Student: The target is a diacylglyceryl transferase from Alphaproteobacteria, possibly just one domain of it, and the binder is an 85-residue minibinder.

Target sequence: MALPVQNEFEEIDNPLDVVEHMAVQNKWVFDRNSENEINLAFQGQWGDYHLTVSWRDQIETLHLTCALELRVPANRRQEMQALLNLINEQLWIGHFEMWDQEGQIAYRYGLLLAAVEGASLEQCQSMIEIAVDACDRFYPACQYVIWAGKTAKDAAEAALFETAGTA

Starting binder: MSLLDYLPPEDREKARRMAELMGGDPEDLVIFAIMNSLSNPDHRAQLADFKPEKGEDAMADFAEKVRRDGVVTAEHVQALVRALQ

What does the site look like?

Tutor: It is mostly helical, with target residues P140, Q143, Y144, W147 and A148 along one stretch, and W46 and K150 on loops. The starting binder meets it with its first two helices. All structures here are modeled, so read every effect on binding as a prediction rather than a measurement.

Student: The first candidate has M to L at position 22 and F to I at position 32. M22 rests against target P140, A141, Y144, K150, A155 and A158, with a backbone hydrogen bond to K150. F32 lies against target Q143, Y144, W147 and A148. What happens to binding?

Tutor: It probably deteriorates sharply, and no reliable bound arrangement emerges. Both replacements are hydrophobic, so shape may be the problem, but either could be responsible. The starting binder remains the working design.

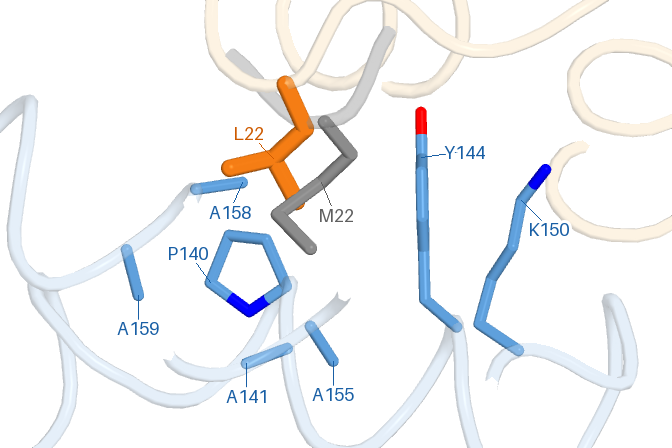
M to L at position 22 near target P140, Y144 and K150, with the old side chain gray, the new one orange and target residues blue. Here and below, any dashes link polar atoms that lie close in one sampled model; the text counts only contacts that most of the models share.

Student: In helix 1, L21 touches target W46 and E162. How would you describe the impact of L to H at position 21?

Tutor: Strongly negative, most likely. The binder's placement becomes uncertain. A polar histidine ring may cover the tryptophan less well than leucine does.

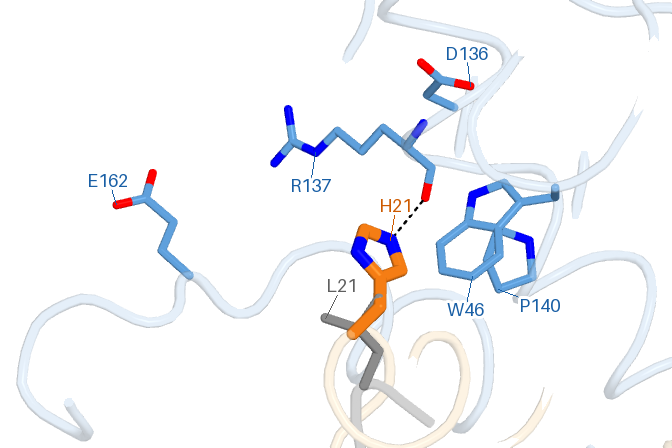
L to H at position 21, with target W46, P140 and E162.

Student: K14 leans on target W46, and F32 on the patch around Y144 and W147. Are K to G at position 14 and F to H at position 32 likely to make the binder stickier?

Tutor: No, likely far less sticky, with no convincing complex. Glycine removes a side chain and can loosen a helix, while histidine makes the ring more polar. Their effects cannot be separated.

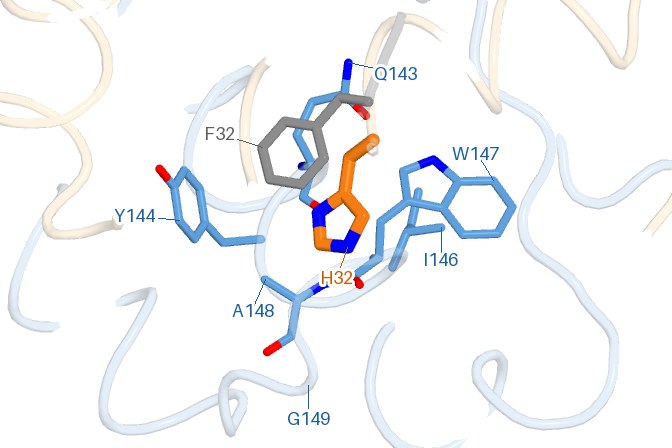
F to H at position 32, overlaid on the working design's pose, near target Q143, Y144 and W147.

Student: N36, in helix 2, forms hydrogen bonds with target Q143 and W147. What happens with N to F at position 36?

Tutor: Binding probably falls a long way, and the docking is unresolved. Phenylalanine cannot make those bonds, and its bulk may be hard to accommodate.

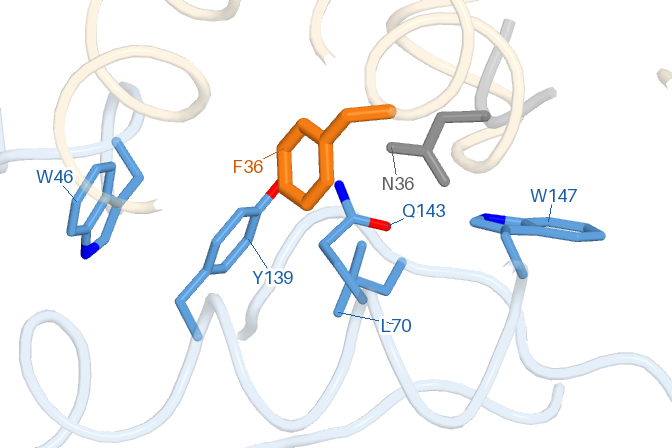
N to F at position 36, overlaid on the working design's pose, near target Y139, Q143 and W147.

Student: E10 has no lasting contact with the target, while L21 meets its W46 and E162. What is the impact of E to D at position 10 with L to M at position 21?

Tutor: Negative, most likely, and no dependable pose appears. Methionine may fit less snugly than leucine, or aspartate may weaken helix 1, since it favors helices less than glutamate.

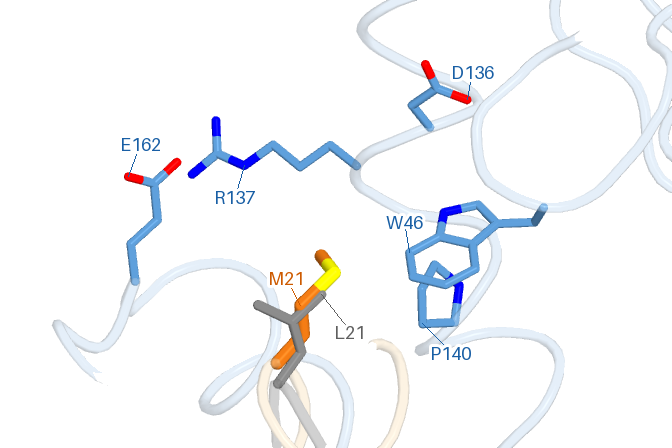
L to M at position 21, with target W46, P140 and E162.

Student: Take K14, against target W46, and F32, against the Y144 and W147 patch. Do K to V at position 14 and F to H at position 32 make it stickier?

Tutor: No, likely much less sticky, with the complex again in doubt. Both candidates with histidine at 32 fare badly, which casts suspicion on it, but both also lose K14.

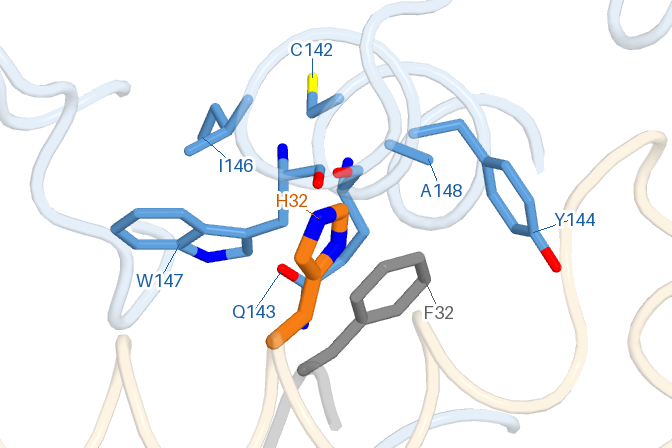
F to H at position 32, overlaid on the working design's pose, beside target Y144, W147 and A148.

Student: M35, in helix 2, sits against target W147. What happens with M to F at position 35?

Tutor: Binding probably deteriorates, and the binder finds no well-defined seat. Aromatic rings can stack with tryptophan, but this spot may lack room for a large, rigid one.

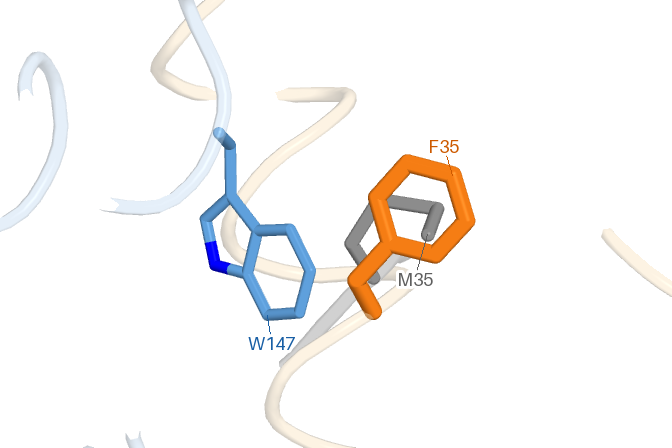
M to F at position 35, overlaid on the working design's pose, with target W147.

Student: N36 hydrogen bonds to target Q143 and W147, and S39 touches target R71. How would you describe N to M at position 36 with S to D at position 39?

Tutor: Very negative, most likely, without a trustworthy bound structure. Aspartate could in principle pair with the arginine, but methionine gives up the hydrogen bonds, as phenylalanine does. That shared loss is a plausible cause, though not isolated here.

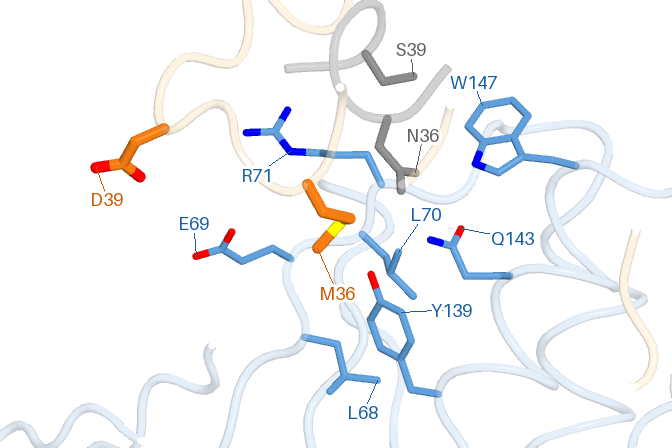
N to M at position 36 and S to D at position 39, overlaid on the working design's pose, near target R71, Q143 and W147.

Student: K14 and R17 both lie against target W46. Is the binder stickier with K to V at position 14 and R to I at position 17?

Tutor: No, likely far less sticky, and its position is uncertain. Long, positively charged side chains can stretch across a tryptophan ring, and these shorter, branched ones may not reach it.

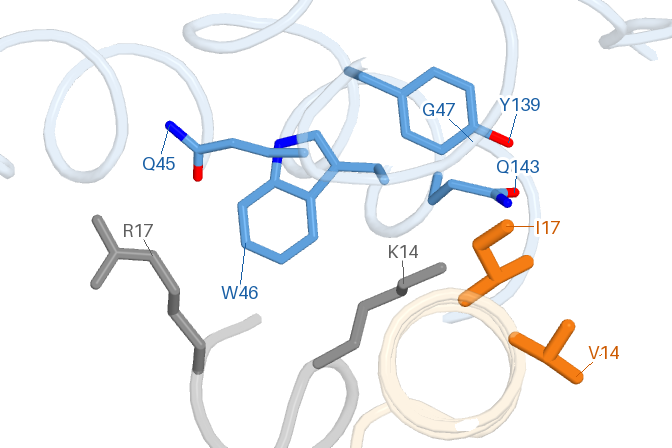
K to V at position 14 and R to I at position 17, overlaid on the working design's pose, near target Q45 and W46.

Student: What happens with L to N at position 21, where leucine contacts target W46 and E162?

Tutor: Binding probably drops steeply, with no clear docking. Asparagine is polar and a poor helix former. Taken with histidine and methionine, it suggests that leucine's hydrophobic shape suits this spot.

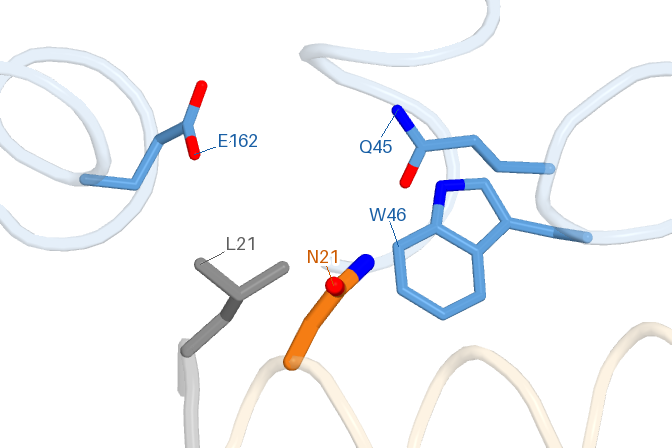
L to N at position 21, overlaid on the working design's pose, with target Q45, W46 and E162.

Student: F32 covers target Q143, Y144, W147 and A148. What is the impact of F to E at position 32?

Tutor: Negative, most likely, and the bound arrangement is unreliable. This single replacement implicates position 32 directly. Like isoleucine and histidine, glutamate lacks the broad nonpolar ring that seems to suit this patch.

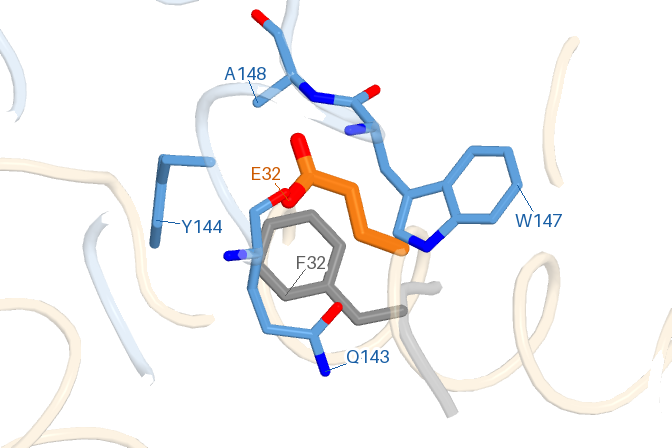
F to E at position 32, overlaid on the working design's pose, with target Q143, Y144, W147 and A148.

Student: M22 nestles among target P140, Y144, A155 and their neighbors, and S39 meets target R71. Do M to I at position 22 and S to Y at position 39 make it stickier?

Tutor: No, likely much less sticky, and no firm pose results. Isoleucine, like leucine, may lack methionine's flexible reach, but the bulky tyrosine could also be responsible. The working design is still the starting binder.

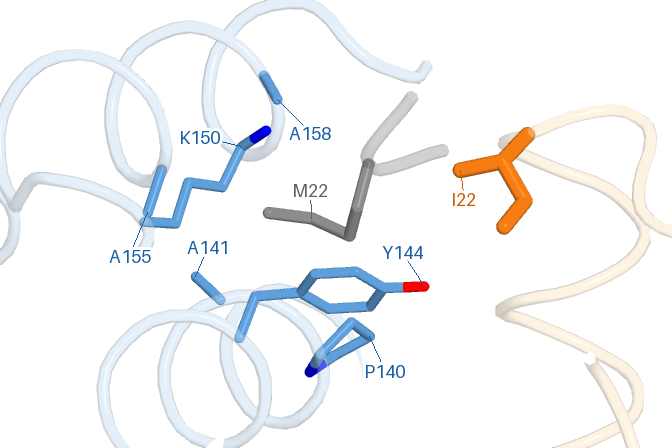
M to I at position 22, overlaid on the working design's pose, near target P140, Y144 and A155.

Student: P26, in helix 2, makes no steady contact with the target. What happens with P to E at position 26?

Tutor: Binding probably improves greatly, and this becomes the working design. E26 makes no steady contact either, but the pose shifts. Binder D28 gains a salt bridge to target K150, and the backbone of binder G24 hydrogen bonds to target Y144. M18 trades target Y144 for Q143, and M22 loses its hold on K150. Removing proline may let the start of helix 2 settle differently, an indirect effect.

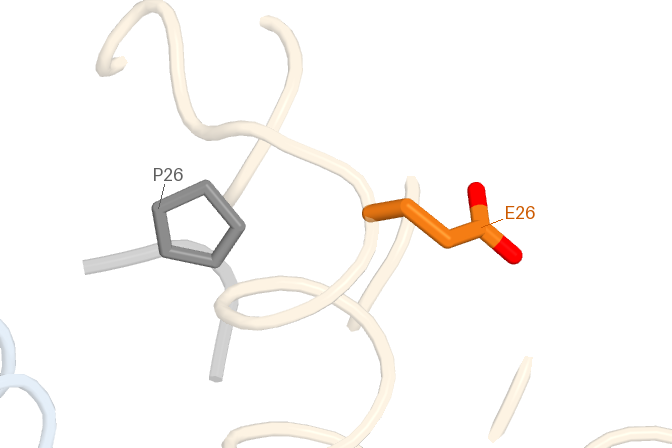
P to E at position 26, with the two binders superimposed and no target residue close enough to draw.

Student: V30 and S37, also in helix 2, have no persistent target contacts. How would you describe V to L at position 30 with S to A at position 37?

Tutor: Positive, most likely, so both join E26 in the working design. Neither new residue holds on to the target, and the M18 contact with target Q143 and the G24 hydrogen bond disappear. The contacts do not explain the gain. Both replacements favor helices and may steady the fold, but neither can be credited alone.

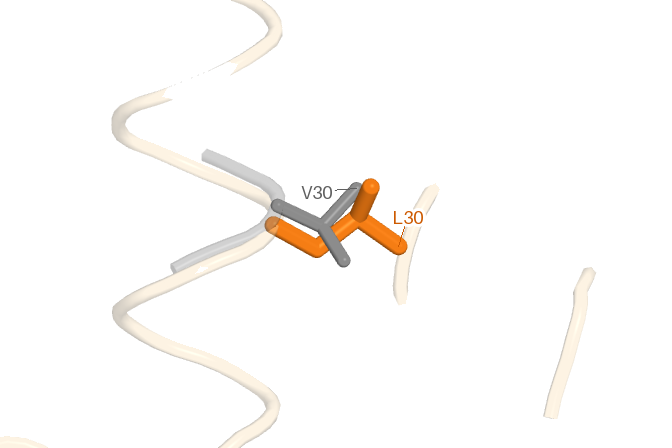
V to L at position 30, with no target residue close enough to draw.

Student: D28 now packs against target Y144, hydrogen bonds to it and pairs with target K150. Is the binder stickier with D to A at position 28?

Tutor: No, likely far less sticky. Alanine only grazes target Y144 and A148. Binder M18 picks up target Q143 and binder V72 reaches W147, but these apparently cannot make up for the aspartate's lost interactions.

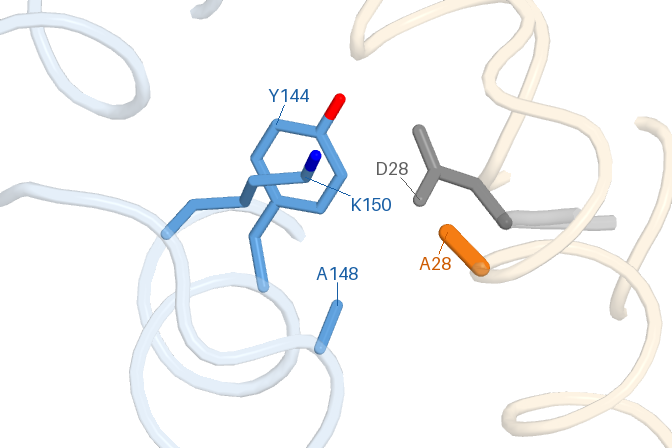
D to A at position 28, with target Y144, A148 and K150.

Student: Besides D28's contacts with target Y144 and K150, binder E75 in helix 5 hydrogen bonds to target N75. What happens with D to F at position 28 and E to N at position 75?

Tutor: Binding probably deteriorates severely, leaving no credible pose. Phenylalanine, like alanine, cannot supply aspartate's polar interactions, though shortening residue 75 may contribute too. The working design keeps D28 and E75.

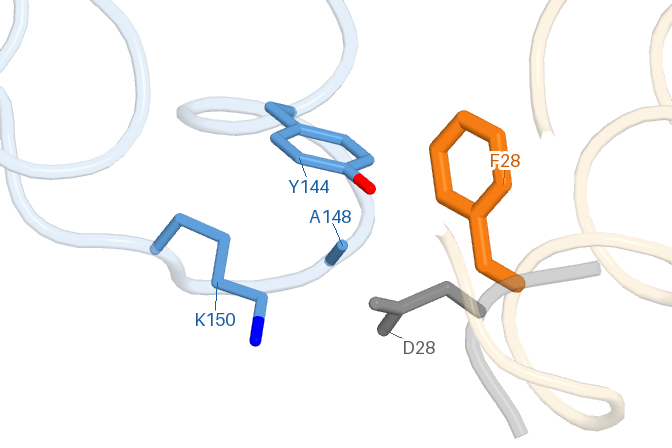
D to F at position 28, with target Y144, A148 and K150.

Student: In the working design, M35 touches target Q143 and W147. What is the impact of M to V at position 35?

Tutor: Positive, most likely, and it is carried forward. V35 touches only W147, while binder V72 also gains W147 and M18 regains target Q143. The D28 salt bridge disappears, so it seems dispensable. Given the result with phenylalanine, a compact side chain may let the binder close more neatly around the tryptophan.

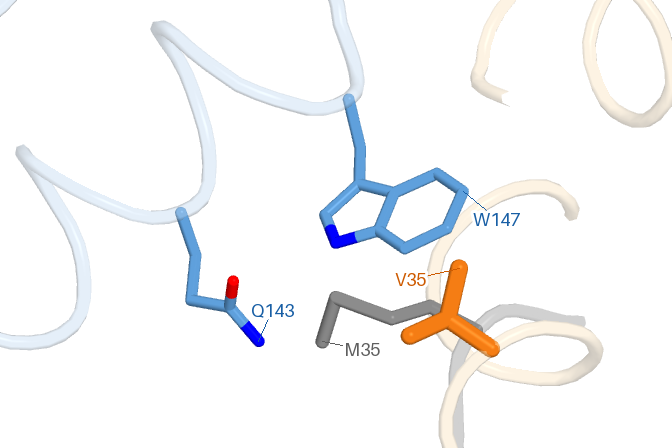
M to V at position 35, with target Q143 and W147.

Student: M18, in helix 1, spans target W46, Y139, P140, Q143 and Y144. Does M to V at position 18 make the binder stickier?

Tutor: No, likely much less sticky, with no reliable complex. Valine is probably too short to bridge the W46 loop and the target helix.

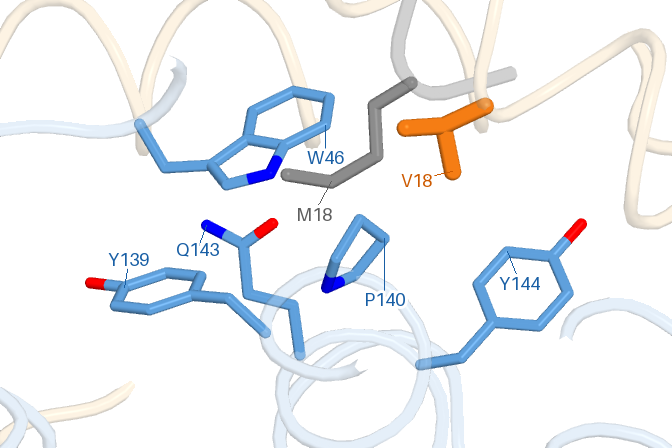
M to V at position 18, with target W46, Y139, P140, Q143 and Y144.

Student: Which design comes out best overall?

Tutor: The one with P to E at position 26, V to L at position 30, S to A at position 37 and M to V at position 35. It is predicted to bind far better than the start, with a confidently modeled interface.

Final binder: MSLLDYLPPEDREKARRMAELMGGDEEDLLIFAIVNALSNPDHRAQLADFKPEKGEDAMADFAEKVRRDGVVTAEHVQALVRALQ

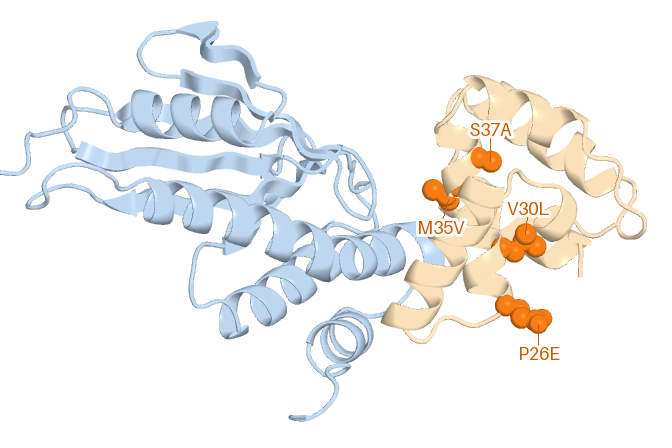
The final complex, with the target pale blue, the binder pale orange and side chains that differ from the start as orange spheres.

Student: So what does this target want from a binder?

Tutor: The predictions favor close coverage of its aromatic residues. Target W46 takes the long side chains of binder K14 and R17, plus leucine at 21. Around target P140 and Y144, flexible methionines at 18 and 22 are favored, with aspartate at 28 and phenylalanine at 32. Target W147 suits a compact valine at 35, joined by binder I31, F32, V72, A74 and V77, while binder Q78 hydrogen bonds to its backbone.

The predictions argue against shortening 18, polar residues at 21 or 32, a bulky ring at 35, and nonpolar replacements at 28 or 36, although N36 has no steady contact in the final model. The evidence for 14, 17 and 22 comes only from paired replacements. Away from the interface, they favor glutamate over proline at 26, and leucine at 30 together with alanine at 37, probably for how these shape and support helix 2.